# A nanobody against the RelE/StbE mRNA interferase

The starting design is a nanobody modelled against the mRNA interferase RelE/StbE from Pseudomonadota, with its CDR3 lying across the target's helices and its CDR1 reaching a strand beside them. Every structure and binding effect described here is computed, not measured.

Target sequence: MKTYELKFRKNALKEWNRLDATVRRQLSRKLMERLVEPRVESARLSDMPGCYKIKLVASGYRLIYQVIDGELVVLVIAIGKREADAAYRKAHIRLK

Starting nanobody: QVKLEESGGGLVQAGGSLRLSCAASERLLSSILIAWFRQAPGAEREFVAVIKWSDGSTYYADSVKGRFTISRDNAKVTVYLQMNNLKREDTAVYFCAVLLIGSSPYRPEEVIYWGQGTQVTVSS

Here is the predicted structure of the unmutated complex.
């Protein structure tokens, strides 16, 4: 069973480090699942190929990652609150 | 879901040594950290040592630095805590823990999965 390595873009790592510890723990649990099976169809972002989202319903945080199969990497692109699609907008800009 | 099983605890005289083991139920991801925490009666869980699974880099609490060594065996999917020159204040339940990404200070609320714990008792 292949597993993926987790990496962060520089600005996504800054966002990660500013999160409350509870939010980081919740995102970590979901990321561990995604490192085993990263391509979750229901989480796919249609206008950003190879990208997927993780949502924390209670806190309103979203994390966007890109799957790079050739390197077996899950790359965290952006983290932000649901409001104004902050994580989505950040990821879109950063992937240009 | 990772399940952790600690072993190696027991009763030991002050100045003695013990080696704790933490076996994982399945292959560990390269990006995770495996840590040891401990809890004395009436106290909060406190950080002891951590190892990054991918490259084996380590970090220790000041209270155990120089006396404890954390290490790993990739083939057995096991992390060890070699505890030397044990003191009465090292008496605690020792817990193996999984974290994904973190830095000092390592706090219990960052832990994703806990083991069941193994008792270490240091007698004078």
């Amino acid at each position: 069973m292949k597993t993926y390595e987790l990496k962060f873009r520089k600005n996504a790592l800054k966002e990660w480090n500013r999160l409350d510890a509870t939010v980081r723990r919740q995102l970590s649990r979901k990321l561990m699942e995604r490192l085993v099976e990263p391509r979750v169809e229901s989480a796919r972002l249609s206008d950003m190929p190879g990208c997927y989202k993780i949502k924390l319903v209670a806190s309103g945080y979203r994390l966007i990652y890109q799957v790079i199969d050739g390197e077996l990497v899950v790359l965290v692109i952006a983290i932000g609150k649901r409001e104004a699609d902050a994580a989505y907008r950040k990821a879109h800009i950063r992937l240009k | 879901q990772v399940k952790l099983e600690e072993s190696g605890g027991g009763l030991v005289q002050a100045g003695g040594s013990l080696r704790l083991s933490c076996a994982a139920s399945e292959r560990l991801l390269s990006s995770i950290l495996i840590a040891w925490f401990r809890q004395a009666p009436g106290a909060e869980r406190e950080f002891v040592a951590v190892i990054k699974w991918s490259d084996g880099s380590t970090y220790y609490a000041d209270s155990v630095k120089g006396r404890f060594t954390i290490s790993r065996d990739n083939a057995k999917v096991t992390v060890y805590l070699q505890m030397n020159n044990l003191k009465r204040e090292d008496t605690a339940v020792y817990f193996c823990a999984v974290l994904l990404i973190g830095s000092s200070p390592y706090r219990p609320e960052e832990v994703i999965y806990w083991g069941q714990g193994t008792q270490v008792t240091v007698s004078s």

Numbering runs sequentially along each chain, without an antibody scheme. In CDR1, Leu29 rests on the target's Thr3, Met32 and Leu35, and Ser31 hydrogen-bonds to the backbone of target Leu6. In CDR3, Leu100, Ile112 and Tyr113 gather around target Met32, Ile101 meets target Trp16, and Glu110 forms a salt bridge with target Arg24.

All mutations are in the binder. Each mutant is compared with the parent sequence, the best design up to that point.

## The CDR3 loop and the CDR1 strand contact

S103T leaves the modelled interface about the same, and the parent sequence stays. Neither serine nor threonine holds a steady contact here, although binder Ile101 picks up target Leu6.

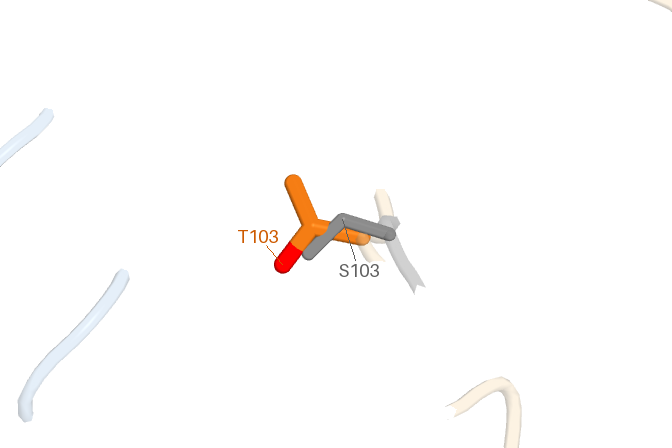
S103T has no target residue near enough to draw; close-ups show old side chains in gray, new ones in orange and target residues in blue. Each close-up shows one of several predicted models, with close polar atoms joined by dashes; the text counts only contacts that most of the models share.

S31D is computed to be unfavorable. Serine's bond to the Leu6 backbone gives way to a model with no reliable placement. Aspartate adds charge and cannot donate a hydrogen bond as a hydroxyl does, which may explain the result.

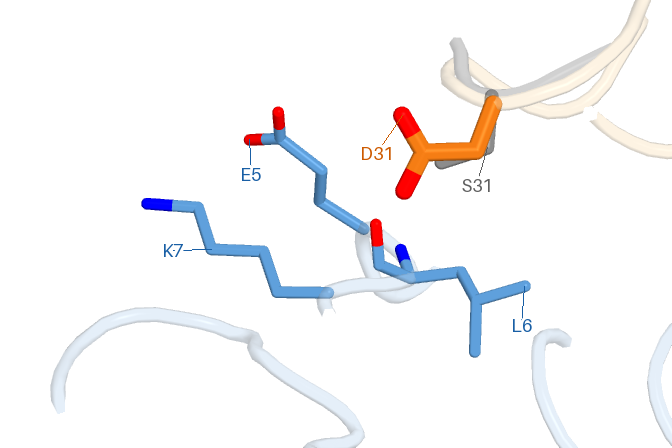
S31D, overlaid on the earlier pose, with target Glu5, Leu6 and Lys7.

With S31I, the modelled interface deteriorates sharply, and the pose is again uncertain. Isoleucine is bulkier and has no polar group to offer the strand.

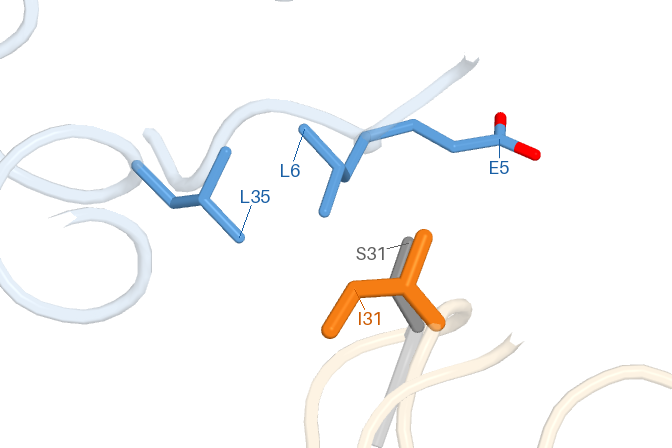
S31I with target Glu5, Leu6 and Leu35.

S31G is also computed to be strongly unfavorable, with no dependable pose. Glycine cannot crowd anything, so the hydroxyl itself probably matters. Ser31 stays.

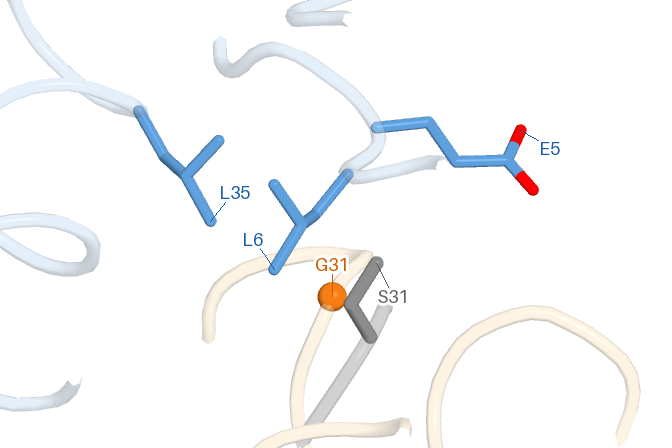
S31G with target Glu5, Leu6 and Leu35.

## CDR3 along the helix face

R107N+I112P improves the modelled interface and becomes the parent sequence. Ile112 lay against target Ser28, Arg29 and Met32; proline keeps the latter two and adds a backbone hydrogen bond to Arg29. Asn107 grazes target Ala21, where arginine had no steady partner, and binder Gly102 gains a backbone bond to Trp16. Stiffening the loop or removing positive charge near an arginine-rich helix could help, but neither mutation is isolated.

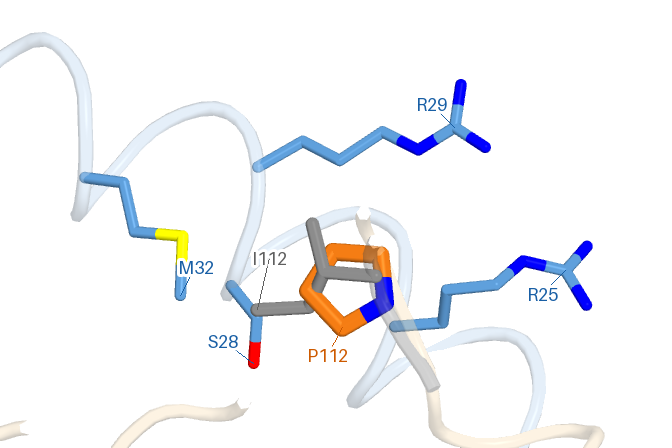
I112P with target Arg25, Ser28, Arg29 and Met32.

L100A is computed to be highly unfavorable. Leucine nestles among target Leu6, Ser28, Leu31 and Met32, whereas the alanine mutant cannot be placed with confidence. A methyl group is probably too short to fill this largely hydrophobic patch.

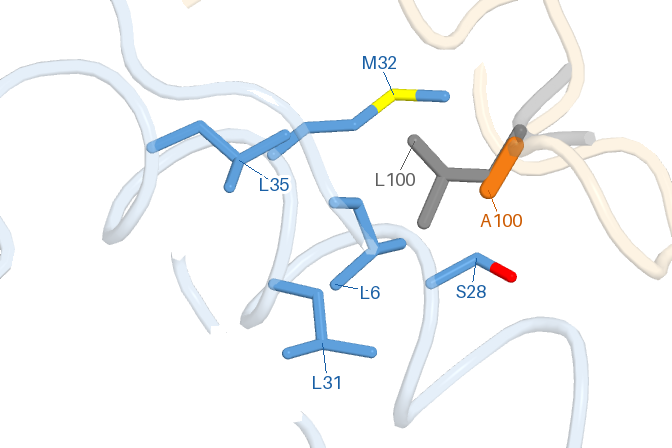
L100A with target Leu6, Ser28, Leu31, Met32 and Leu35.

V111A is computed to be favorable and is carried forward. Valine and alanine both only brush target Arg25, so the contacts do not explain the gain.

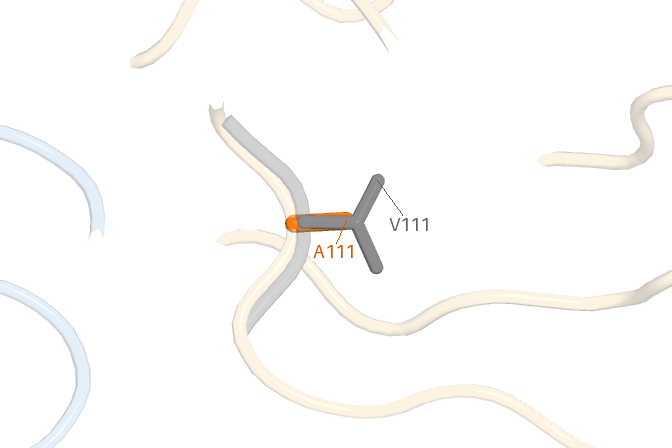
V111A, with no target residue near enough to draw.

Under L100V+S103R, the modelled interface deteriorates badly. Valine keeps target Ser28 and Met32 but no longer reaches Leu6 or Leu31, and Arg103 loses serine's light touch on Trp16 and Ser28. Binder Ile101 gains target Phe8 and Trp16, while Gly102 loses its backbone bond. The shorter side chain at 100 is a plausible cause, though arginine may contribute.

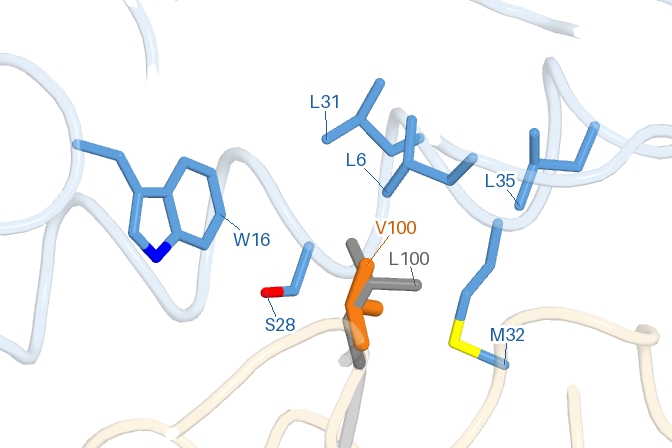
L100V with target Leu6, Trp16, Ser28, Leu31, Met32 and Leu35.

E109A makes no appreciable computed difference and is not kept. This position bonds to target Arg25 through its backbone, which alanine does equally well, suggesting that the carboxylate is dispensable.

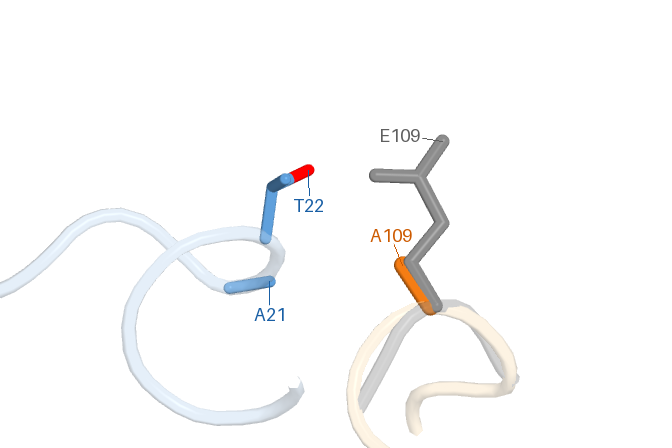
E109A with target Ala21 and Thr22.

## Between the strand and Trp16, and along the helix

G102F improves the modelled interface, giving a new parent sequence. Glycine offered only its backbone bond to target Trp16. Phenylalanine retains that bond and lays its ring against Leu6, Lys7, Phe8, Leu13 and Trp16. Burying this mostly nonpolar surface apparently outweighs the loss of binder Pro112's bond to Arg29.

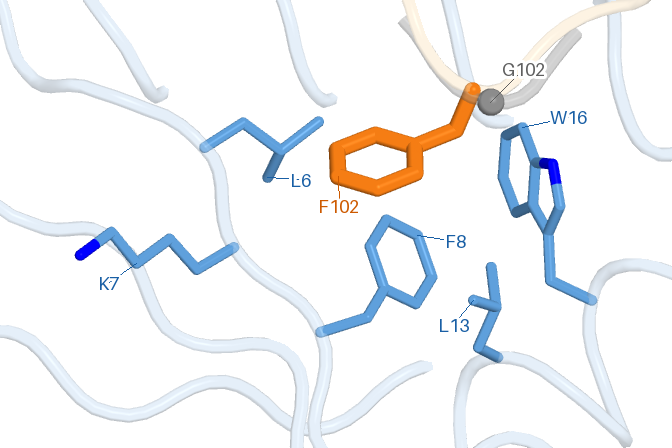
G102F with target Leu6, Lys7, Phe8, Leu13 and Trp16.

E110Q+P112N is computed to be strongly unfavorable. Neutral glutamine gives up the Arg24 salt bridge and the packing on target Ala21 and Arg24. Asparagine hydrogen-bonds to Ser28 and, through its backbone, to Arg29, but keeps only Met32 of proline's packing partners. Binder Leu100 also loses Leu31, and Phe102 loses Leu6. New polar contacts, including a salt bridge from binder Lys52 to target Glu5, do not appear to compensate.

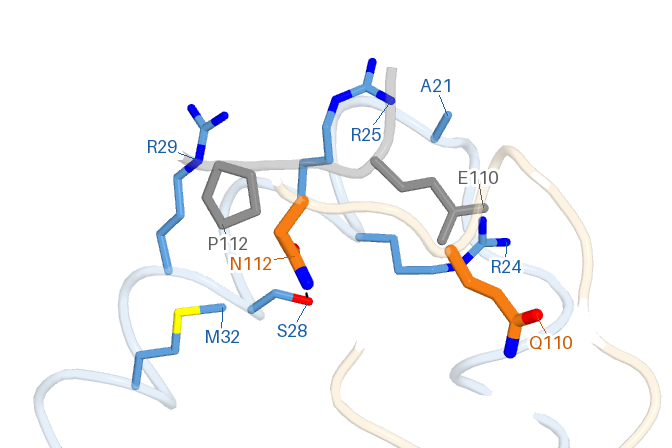
P112N and E110Q with target Ala21, Arg24, Arg25, Ser28, Arg29 and Met32.

L99E+F102W causes a large deterioration in the modelled interface, leaving no trustworthy pose. Leu99 only skimmed target Met32, while Phe102 was closely surrounded. Tryptophan may be too large, or glutamate may sit poorly beside nonpolar surface; this mutant cannot separate the two.

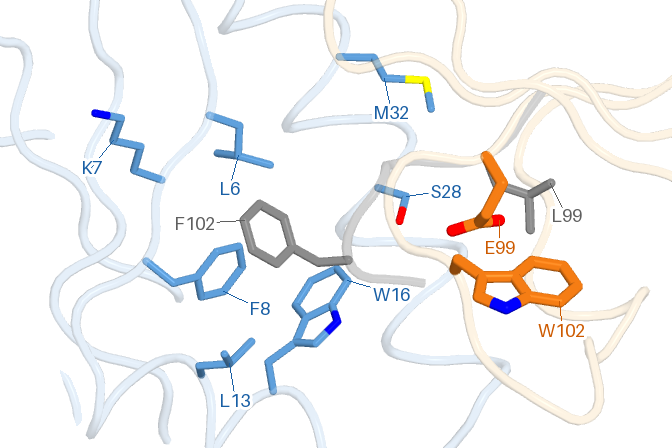
F102W and L99E, overlaid on the earlier pose, with target Leu6, Lys7, Phe8, Leu13, Trp16, Ser28 and Met32.

S103T, tried on the current parent sequence, is computed to be very unfavorable. Serine's faint contacts with target Trp16 and Ser28 become a faint one with Asn17. Binder Phe102 loses Leu6, Phe8 and Leu13, while Ile101 moves onto Phe8 and Trp16. Since this mutation was neutral alongside Gly102, its effect seems to depend on the surrounding loop.

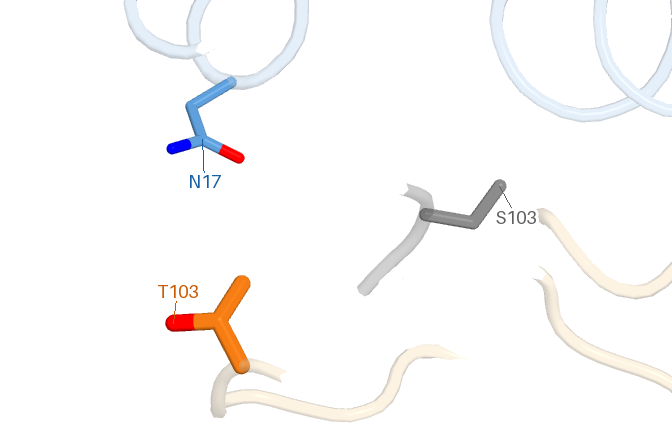
S103T, with the old binder overlaid on the new pose, beside target Asn17.

S54G+S103T+S104D+Y106T is computed to be favorable, and the whole set enters the parent sequence. Thr103 now rests on target Trp16, and binder Pro112 gains Arg25 while leaving Ser28. Phe102 stops packing against Trp16, and Glu110 against Arg24, though their backbone bond and salt bridge persist. Positions 54 (in CDR2), 104 and 106 have no steady contacts before or after. They may reshape the loops to accommodate threonine, but no single mutation can be credited.

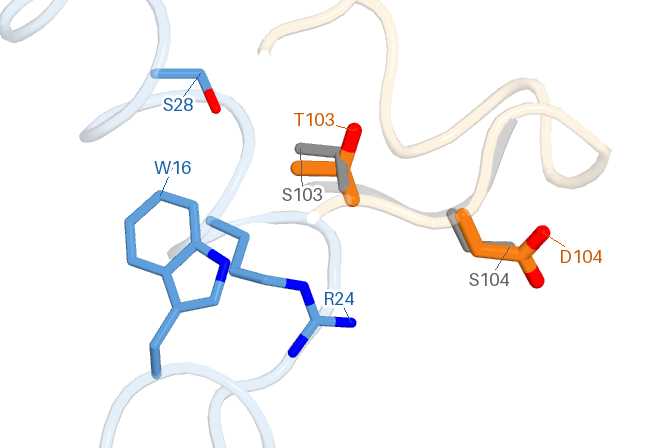
S103T and S104D with target Trp16, Arg24 and Ser28.

## The Met32 patch and its borders

With L100D, the modelled interface deteriorates severely and the pose becomes unreliable. Leucine here touches target Leu6, Trp16, Ser28, Leu31 and Met32. Aspartate is shorter, and burying its charge among those side chains is likely costly.

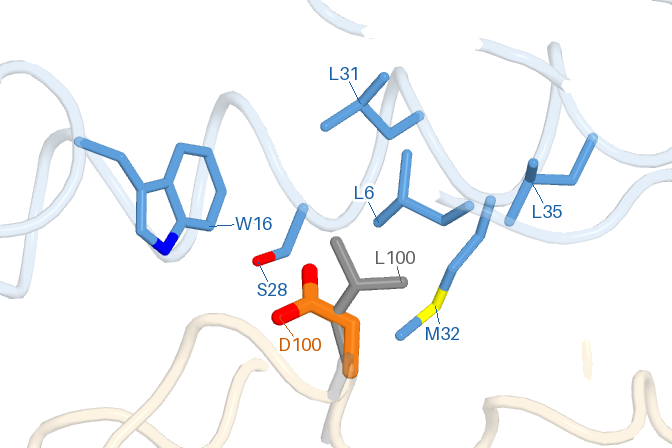
L100D, overlaid on the earlier pose, with target Leu6, Trp16, Ser28, Leu31, Met32 and Leu35.

S31N+L99S+E110Q+Y113R is computed to be markedly unfavorable. Asn31 trades serine's hydrogen bond for glancing contacts with target Tyr4, Glu5, Leu6 and Leu35, and Ser99 loses leucine's slight contact with Met32. Gln110 forfeits the salt bridge. Where Tyr113 lay on target Arg29 and Met32, arginine puts positive charge beside Arg29. Binder Leu29, Thr103 and Pro112 also lose packing, and the blame cannot be apportioned.

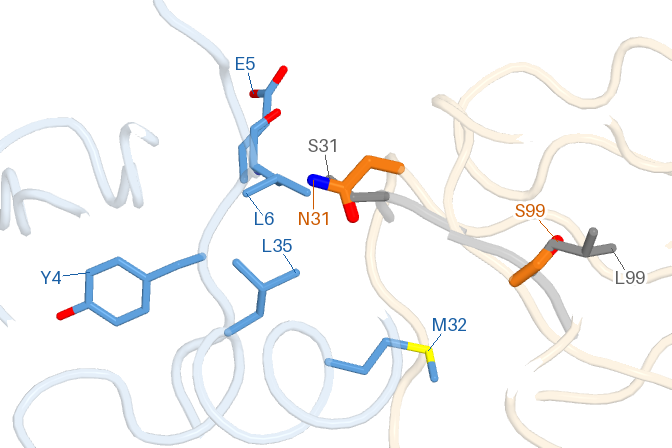
S31N and L99S with target Tyr4, Glu5, Leu6, Met32 and Leu35.

## What the target wants

The best design carries S54G+G102F+S103T+S104D+Y106T+R107N+V111A+I112P. Its interface is confidently modelled and predicted to be far better than the starting one.

Final nanobody: QVKLEESGGGLVQAGGSLRLSCAASERLLSSILIAWFRQAPGAEREFVAVIKWGDGSTYYADSVKGRFTISRDNAKVTVYLQMNNLKREDTAVYFCAVLLIFTDPTNPEEAPYWGQGTQVTVSS

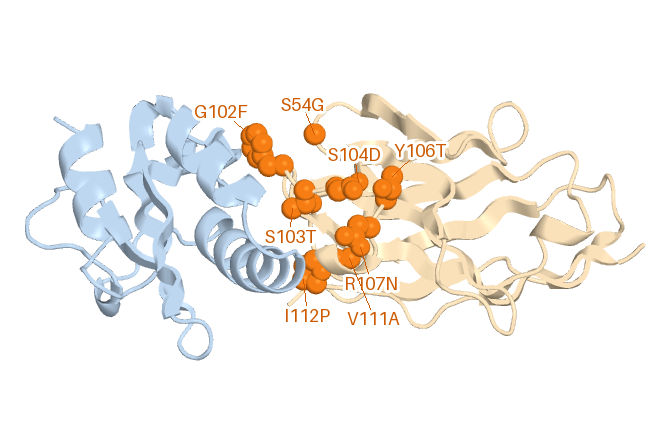
The final complex, with the target in pale blue, the binder in pale orange and side chains that differ from the start as orange spheres.

The predictions favor a hydrophobic center: leucine at binder position 100, among target Leu6, Trp16, Leu31 and Met32, and phenylalanine at 102, reaching Leu6, Phe8 and Leu13. Binder Leu29, Val98, Pro112 and Tyr113 surround target Met32 with further nonpolar surface.

At the edges, they favor serine's small hydroxyl at 31 for the Leu6 backbone and glutamate at 110 for Arg24, although that glutamate is only ever replaced alongside other mutations. Position 109 works through its backbone, alanine is preferred to valine at 111, and threonine at 103 depends on its neighbors.

The predictions argue against replacing Ser31 or shortening or charging position 100. More tentatively, since the evidence comes from combined mutations, they also disfavor enlarging Phe102, placing polar residues at 99 or 112, and bringing positive charge near target Arg29.